# Substitutions in a minibinder against Abitram

The target was the protein Abitram from Umbelopsis, possibly just one domain of it.

Target sequence: MDQLLDKEVLSKSAAVEELYDLDHWAKETAHWNQGIDIFLSRYFTIHYEPASHVYIRQPPNKLCILGLSKEHAAVKSTGNISCKFFYESKTKGQKVKPNTVICEVTVDDQTYPILATVYGEVAEVNPRLLEDPNLIRTHALDEGFLAIIRPKEEDSSKQLKGLVDQNEYDAIINQK

The site spanned helices, strands and loops, and mixed aromatic, aliphatic and charged side chains. The binder was a 70-residue helical miniprotein.

Starting binder: SEEEEEKEFLLKFLEDTIEKIEKKLSKIDPEIALEIIEKLIDFVAKEAKDYSFISIIFKAARLYVSISSQ

Predicted complex (target, then binder):
């Protein structure tokens, strides 16, 4: 029996975007976005700076993957989004402090400075954001991350001091 | 360098594997597809050093959730 959804066929044209934009498929796939964070929690920890809505996601090797939570104004926005990095990938072990601005995210006329949030060394910035900055909004918690920071301290309790886990973050943002 | 050539070969192998799972294996045997994705992510997550490997993990994770939701 032929399958109704062959992703190879769907990727050949703009039909992929139309198919995923259809009300039928939006309803059928709504739970997919909710599930990826649960799955990723098997392999990554995630912590938040609750005032700035910056997250730090860590794989087992304790790299600090920095991005914006869904509560960040830029992620909630619908305007034209772009990103400007102040550090070049691959050529720098640039030292940063929590208040060091590593990039600016711009939506239309509004610019949001993004802080490193942790001590460390910028290892790389996300090169896909040069070509597809919309990932910052559409894939905020995964492929739309902003930068990778090499940690100053391997002990996560020390490296991430002052950041909150998912449960505490949810409690904070629900208090308004 | 020799290290960079090995990295690019591994990245291409991982990307090709994800594509084969997405296009074929997930439709034929989704349970085995999920098992392979888990092993792939477990392997790569321990060695993830830069964007290229992190990106593969996120792509694989998204595929895992898509398959497991069917």
């Amino acid at each position: 029996m032929d399958q109704l959804l062959d992703k190879e066929v769907l990727s050949k044209s703009a039909a992929v975007e139309e198919l995923y934009d259809l009300d039928h498929w939006a309803k059928e796939t709504a739970h997919w976005n909710q599930g990826i964070d649960i799955f990723l929690s098997r392999y990554f920890t995630i912590h938040y700076e609750p005032a700035s809505h910056v997250y730090i996601r860590q794989p087992p090797n304790k790299l600090c993957i920095l991005g914006l939570s869904k509560e960040h104004a830029a992620v909630k926005s619908t305007g034209n989004i772009s990103c400007k990095f102040f550090y070049e990938s691959k050529t720098k072990g640039q030292k940063v402090k929590p208040n060091t601005v590593i990039c600016e995210v711009t939506v239309d006329d509004q610019t949001y400075p993004i802080l490193a949030t942790v001590y460390g060394e910028v290892a790389e910035v996300n090169p896909r954001l040069l070509e597809d900055p919309n990932l910052i909004r559409t894939h905020a918690l995964d492929e739309g991350f902003l930068a990778i920071i090499r940690p100053k301290e391997e002990d996560s309790s020390k490296q991430l001091k002052g950041l909150v886990d998912q449960n505490e973050y949810d409690a904070i943002i629900n208090q308004k | 360098s020799e290290e960079e050539e090995e990295k690019e070969f591994l990245l291409k192998f991982l990307e090709d594997t994800i594509e084969k799972i997405e296009k074929k294996l997930s439709k034929i045997d989704p349970e085995i597809a999920l098992e392979i994705i888990e092993k792939l992510i477990d392997f790569v997550a321990k060695e993830a050093k830069d964007y290229s490997f992190i990106s593969i993990i996120f792509k694989a994770a998204r595929l895992y959730v898509s398959i497991s939701s069917q």

All structures and effects on binding here were computed, from a model's judgement of each predicted interface, and none was measured. Each trial was built on and compared with the best design so far, called the reference. Substitutions always refer to the binder.

## Trial 1: Lys49→Ile

Lys49 lay in the loop between binder helices 2 and 3. Its contacts were unknown, since the starting design could not be placed reliably on the target. The variant ranked higher and became the reference. Ile49 grazed target Asn61 and Leu63, and a compact hydrophobic side chain may have suited that spot better than a flexible, charged one.

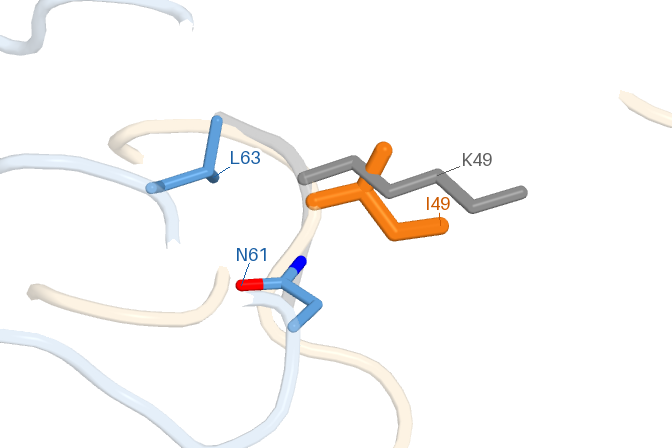
Lys49→Ile beside target Asn61 and Leu63, with the old side chain gray, the new one orange and target residues blue. Here and below, any dashes link polar atoms that lie close in one sampled model; the description keeps to bonds found in a majority of the models.

## Trial 2: Lys59→Met and Tyr64→Leu

In helix 3, Lys59 brushed target Glu143, while Tyr64 lay against target Trp32 and Phe39. Predicted binding was greatly reduced, and the pair was dropped. The variant had no dependable pose. Losing either an aromatic ring or a positive charge near a glutamate could have been responsible.

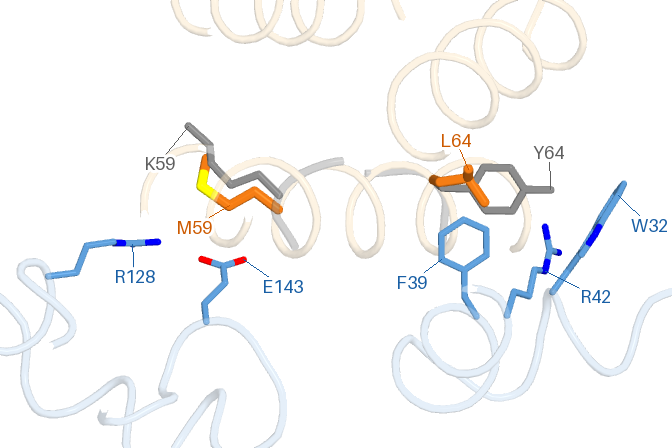
Tyr64→Leu and Lys59→Met laid onto the earlier pose, with target Trp32, Phe39 and Glu143.

## Trial 3: Val65→Leu

Val65, in helix 3, rested on target Gly35 and Ile36. Leucine was predicted to be deleterious and was not kept. The binder's placement became uncertain. Packing against glycine brings a side chain close to the backbone, so there may have been little room for a longer one.

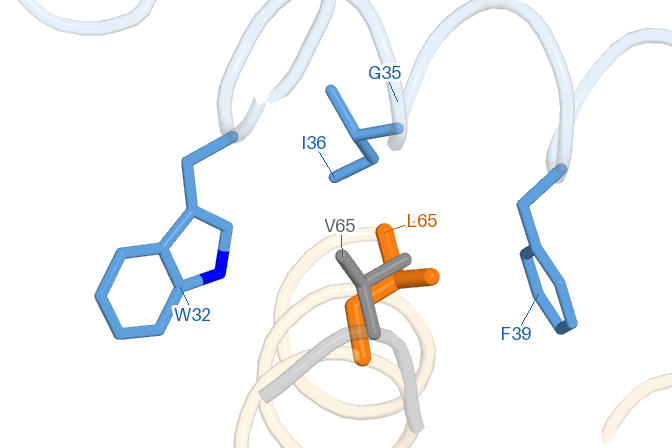
Val65→Leu near target Trp32, Gly35, Ile36 and Phe39.

## Trial 4: Asp50→Met

The loop residue Asp50 sat against target Glu124, putting two negative charges close together. The variant ranked lower and was discarded. It had no reliable pose, despite removing the apparent repulsion. Aspartate often stabilizes the start of a helix, a role that might have mattered more here.

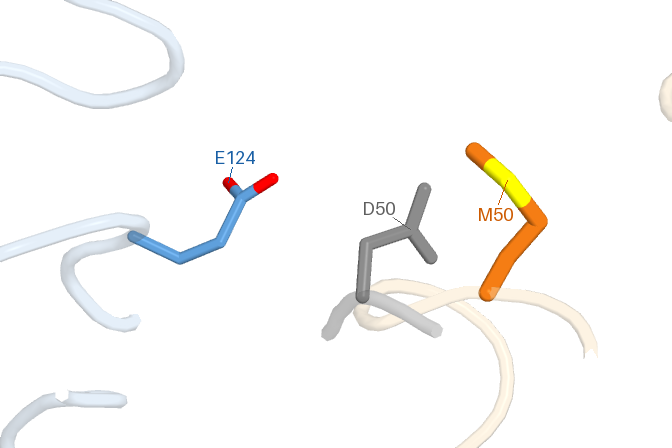
Asp50→Met laid onto the earlier pose, beside target Glu124.

## Trial 5: Ala45→Gly

Ala45, in helix 2, made glancing contact with target Tyr43 and Pro60. With glycine the binder was predicted to bind more weakly, so alanine stayed. No clear pose emerged. Glycine removes the methyl group and tends to destabilize helices, and either effect could have contributed.

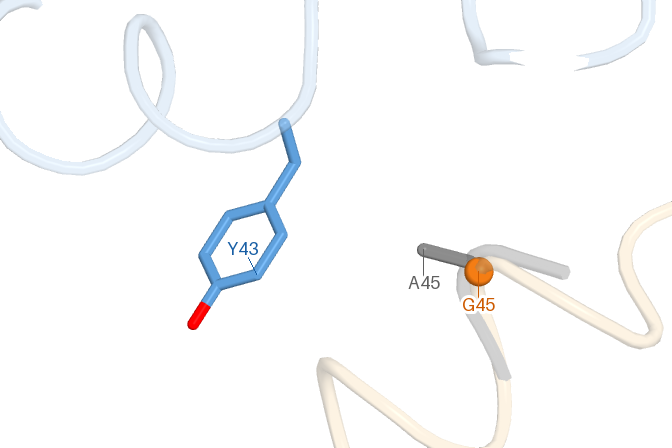
Ala45→Gly laid onto the earlier pose, beside target Tyr43.

## Trial 6: Lys20→Leu and Ala45→Val

Lys20, in helix 1, had no consistent contact with the target, and Ala45 only skimmed target Tyr43 and Pro60. The modelled interface improved greatly, making this the new reference.

Val45 packed against both rings, while Leu20 remained out of contact. The pose shifted: binder Tyr51 gained target Lys90, binder Arg62 gained target Glu143, and binder Ala61 left target Leu40. Better filling at position 45 was a plausible cause, but neither substitution was tested alone.

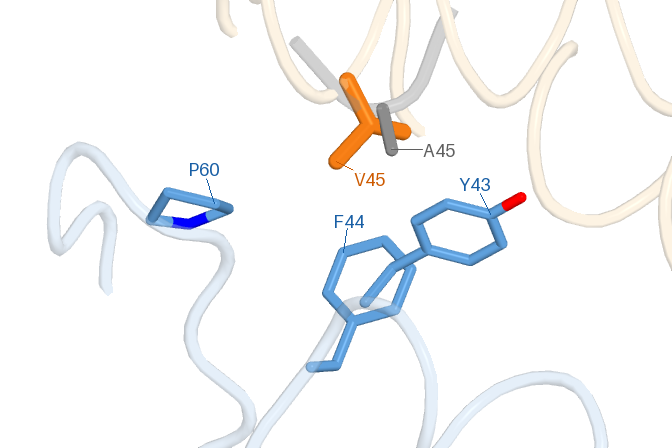
Ala45→Val with target Tyr43, Phe44 and Pro60.

## Trial 7: Ile54→Phe and Ser69→Lys

In helix 3, Ile54 nestled against target Ile65, Phe145 and Ile148, whereas Ser69 made no lasting contact. The variant ranked far lower and was set aside.

Phe54 reached target Phe44, Pro59 and Leu63 but lost Phe145, and Lys69 grazed target Asn33. The binder moved, gaining a salt bridge from its Glu8 to target Lys90 but losing the contacts of its Asp42 and Arg62 with target Tyr43 and Glu143, respectively. The ring may have been too bulky, though Lys69 could not be excluded.

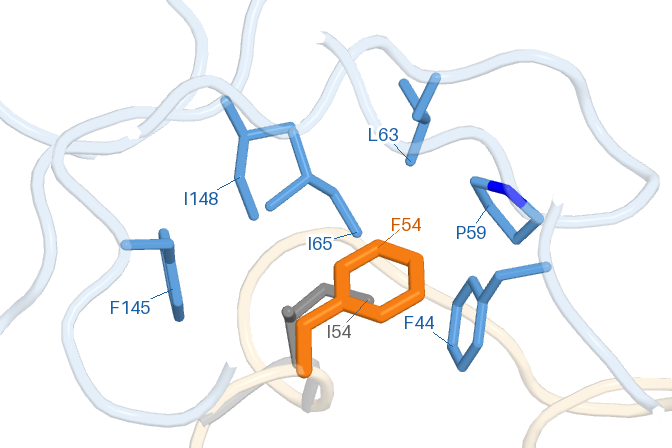
Ile54→Phe with the old binder laid onto the new pose, among target Phe44, Pro59, Leu63, Ile65, Phe145 and Ile148.

## Trial 8: Asp42→Tyr and Ile54→Tyr

Asp42, in helix 2, leaned on target Tyr43, and Ile54 occupied its hydrophobic patch. The pair was predicted to be strongly deleterious and was not retained.

Tyr42 only brushed target Tyr43, and Tyr54 touched the same residues as Phe54 had. The pose shifted again, pulling binder Ile49 off target Pro59 and Asn61, and binder Tyr51 off Lys90. The similar results suggested that a ring at 54 displaced the binder, although both trials included a second substitution.

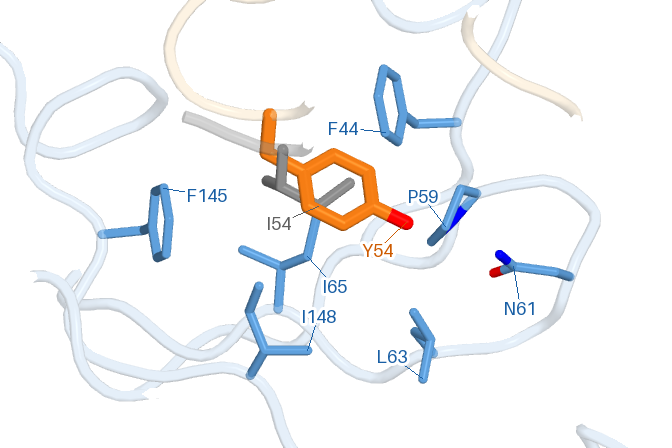
Ile54→Tyr among target Phe44, Pro59, Leu63, Ile65, Phe145 and Ile148.

## Trial 9: Ile49→His and Tyr51→Ile

Ile49 contacted target Pro59 and Asn61. Tyr51, early in helix 3, spread across target Leu63, Lys90, Ala123, Glu124 and Ile148. The modelled interface deteriorated sharply, leaving the reference unchanged.

His49 made only light contact with target Asn61 and Leu63. Ile51 lay along target Glu124 to Pro127 and against Phe145 and Ile148, with a backbone hydrogen bond to Glu124. These contacts apparently could not replace the loop's hydrophobic packing, the broad tyrosine ring, or both.

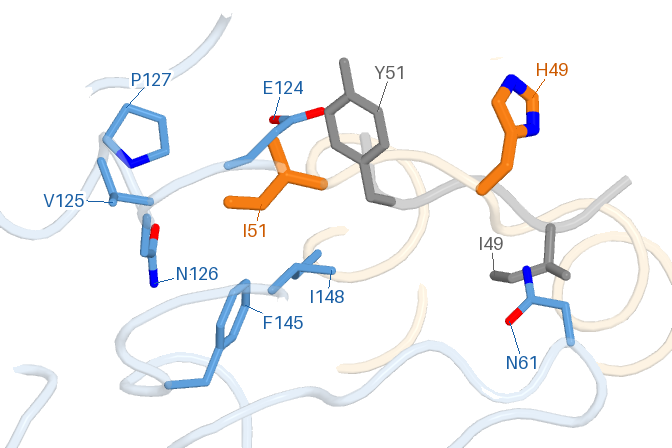
Tyr51→Ile and Ile49→His with target Asn61, Glu124, Asn126, Phe145 and Ile148.

## Trial 10: Glu35→Leu and Tyr64→Phe

Glu35, in helix 2, had no persistent target contact, and Tyr64 rested on target Phe39. This variant was predicted to bind more tightly and took over as the reference.

Leu35 grazed target Trp32, and Phe64 packed on both Trp32 and Phe39. Binder Glu31 and Leu34 also settled against Trp32, while binder Glu38 gained a hydrogen bond to target His31. Less polar surroundings probably suited the tryptophan, but the share of each substitution was unclear.

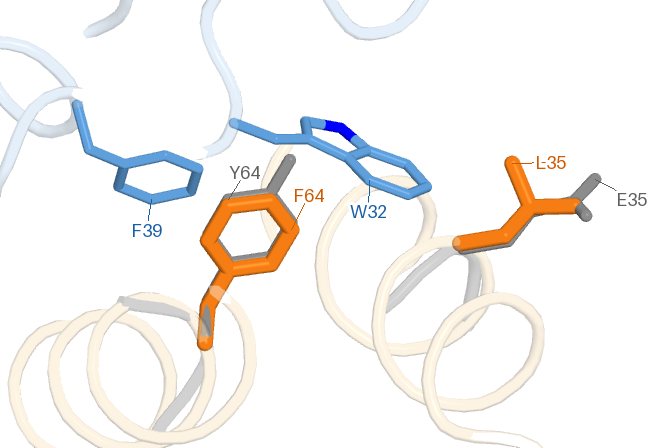
Tyr64→Phe and Glu35→Leu with the old binder laid onto the new pose, beside target Trp32 and Phe39.

## Trial 11: Leu35→Glu and Val45→Ala

These substitutions restored two starting residues. Leu35 lightly touched target Trp32, and Val45 sat against target Tyr43 and Pro60. Predicted binding fell steeply, so neither was carried forward.

Glu35 contacted target Trp25, and Ala45 kept Tyr43 but lost Pro60. In the shifted pose, binder Glu31 left target Trp32, and binder Glu38 lost its hydrogen bonds to His31 and Trp32. This fitted a preference for larger hydrophobic residues at one or both positions.

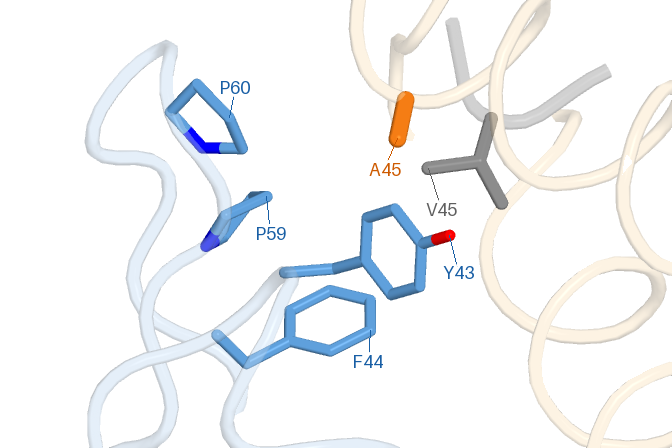
Val45→Ala with target Tyr43, Phe44, Pro59 and Pro60.

## Trial 12: Phe9→Lys

Phe9, in helix 1, had no steady contact with the target. The lysine variant ranked lower and was dropped. Lys9 also stayed clear of the target, while binder Glu31 lost target Trp32 and binder Ile36 picked up target Leu5. The contacts offered no direct explanation, though the binder's own packing may have suffered.

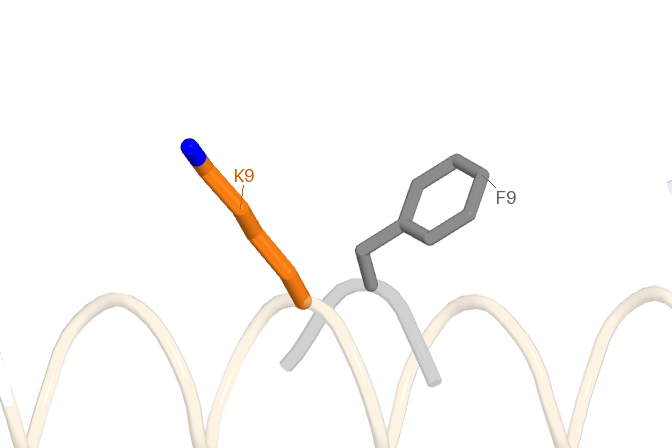
Phe9→Lys, with no target residue close enough to draw.

## Trial 13: Asp42→Ser and Phe43→Gln

In helix 2, Asp42 lay against target Tyr43, while the binder's Phe43 made no regular target contact. The variant was predicted to bind much more weakly and was discarded.

Ser42 still touched target Tyr43, Gln43 stayed out of contact, and binder Glu38 even gained contacts with target Phe39 and Tyr43. None of this explained the drop. Losing the phenylalanine might have loosened the binder's fold.

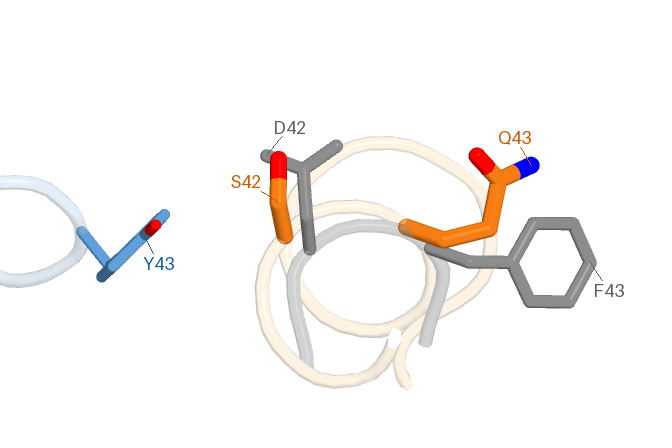
Asp42→Ser and Phe43→Gln near target Tyr43.

## Trial 14: Glu38→Asp and Val65→Leu

Glu38, in helix 2, hydrogen-bonded to target His31 and Trp32 and formed a salt bridge with Arg42. Val65 rested on target Gly35 and Ile36. The modelled interface deteriorated, and the reference stood.

Asp38 kept the salt bridge but traded both hydrogen bonds for one to target Tyr43, probably because of its shorter reach. Leu65 added contact with target Phe39. Binder Glu31 lost target Trp32, and binder Arg62 lost its salt bridge to Glu143. Either substitution could have been responsible.

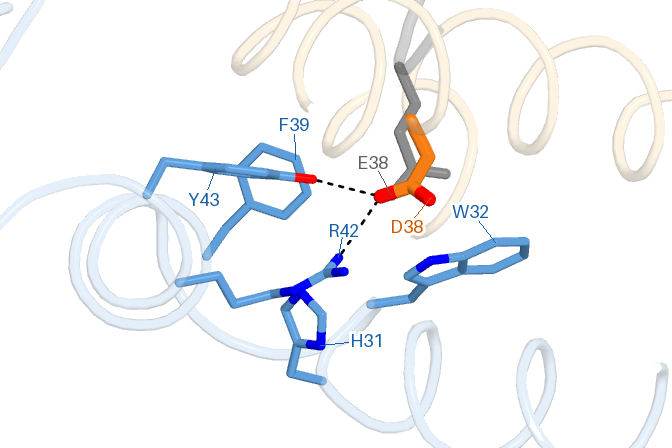
Glu38→Asp with target His31, Trp32, Phe39, Arg42 and Tyr43.

## Trial 15: Asp50→Asn

In this reference, Asp50 only skimmed target Leu63. Asparagine greatly reduced predicted binding and was not kept.

Asn50 made the same light contact, but the pose shifted. Binder Glu31 and Leu34 came off target Trp32, and binder Glu38 lost its hydrogen bond to His31. As with methionine, local contacts did not account for the result. The carboxylate may have helped to set the loop's shape.

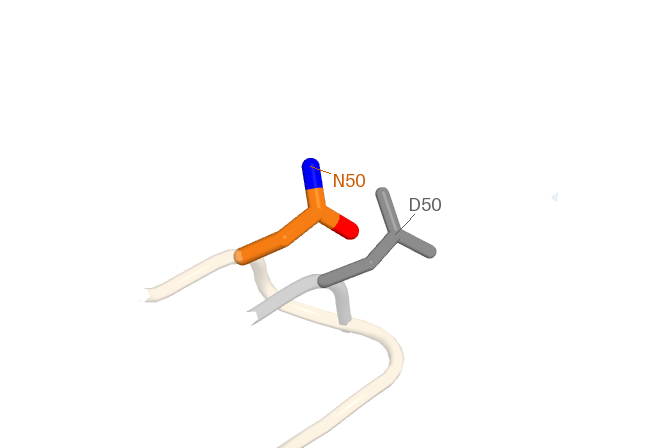
Asp50→Asn, with no target residue close enough to draw.

## Trial 16: Ile41→Tyr and Ala61→Glu

Ile41, in helix 2, packed against target Phe39 and Tyr43, and Ala61, in helix 3, against Phe39. The variant ranked far below the reference and was set aside.

Tyr41 kept the same partners. Glu61 lay against target Phe39 and Leu40, close to the like charge of Asp142. Binder Arg62 lost its salt bridge to target Glu143, and binder Val65 left Gly35. A carboxylate in hydrophobic, acidic surroundings was a likely cost, though the tyrosine's bulk may also have mattered.

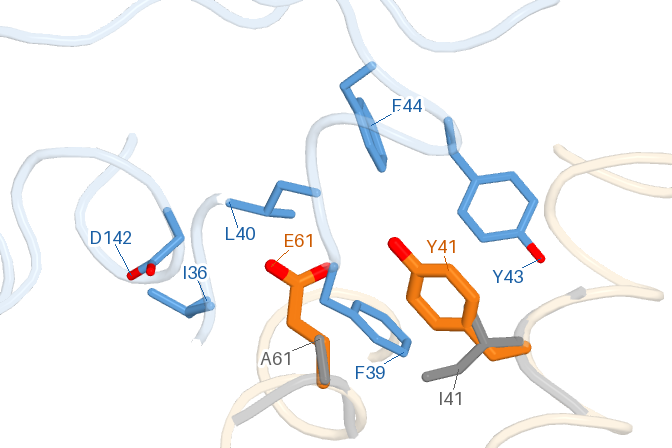
Ala61→Glu and Ile41→Tyr with target Phe39, Leu40, Tyr43 and Asp142.

## Trial 17: Val65→Leu

Val65 still sat on target Gly35 and Ile36, and this time it was the only residue changed. Leucine was predicted to be strongly deleterious, so valine stayed.

Leu65 kept both partners, but binder Glu31 left target Trp32, and binder Glu38 lost its hydrogen bonds to His31 and Trp32. All variants containing Leu65 ranked lower, suggesting that the longer side chain disturbed the fit nearby.

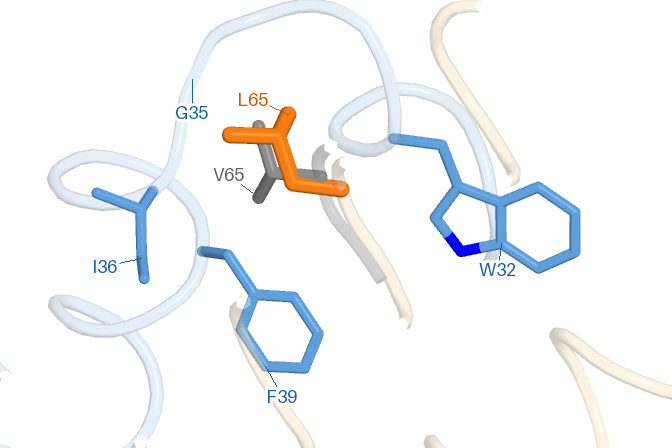
Val65→Leu with target Trp32, Gly35, Ile36 and Phe39.

## The best design and what the target wants

The best design came from trial 10 and carried Lys20→Leu, Glu35→Leu, Ala45→Val, Lys49→Ile and Tyr64→Phe. It ranked far higher than the start, and its interface was predicted with confidence.

Final binder: SEEEEEKEFLLKFLEDTIELIEKKLSKIDPEIALLIIEKLIDFVVKEAIDYSFISIIFKAARLFVSISSQ

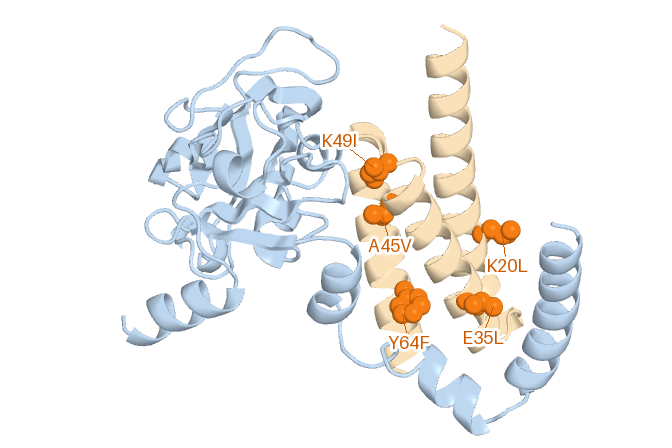
The final complex, with the target pale blue, the binder pale orange and side chains that differ from the start as orange spheres.

Helices 2 and 3 and their connecting loop carried the modelled interface. The predictions favored moderately sized hydrophobic residues: binder Ile41 on target Phe39 and Tyr43, Val45 on Tyr43 and Pro60, Ile49 on Pro59 and Asn61, Ile54 on Ile65, Phe145 and Ile148, and Val65 on Gly35 and Ile36. Designs with rings at binder positions 51 and 64 fared better, with Tyr51 by the target's Ala123, Glu124, Ile148 and Arg150, and Phe64 on Trp32 and Phe39. Binder Phe58, never varied, packed broadly among target Leu40, Phe44, Ile65, Phe145 and their neighbors.

Two long, charged side chains supplied the polar links. Binder Glu38 reached target His31, Trp32 and Arg42, while binder Arg62, also never varied, formed salt bridges with Asp142 and Glu143.

The predictions argued most directly against leucine at binder position 65, glycine at 45, lysine at 9 or 49, and replacing Asp50 with methionine or asparagine. On the weaker evidence of paired substitutions, they also disfavored rings at 54, an acid at 61, a shorter acid at 38 and the loss of binder Phe43.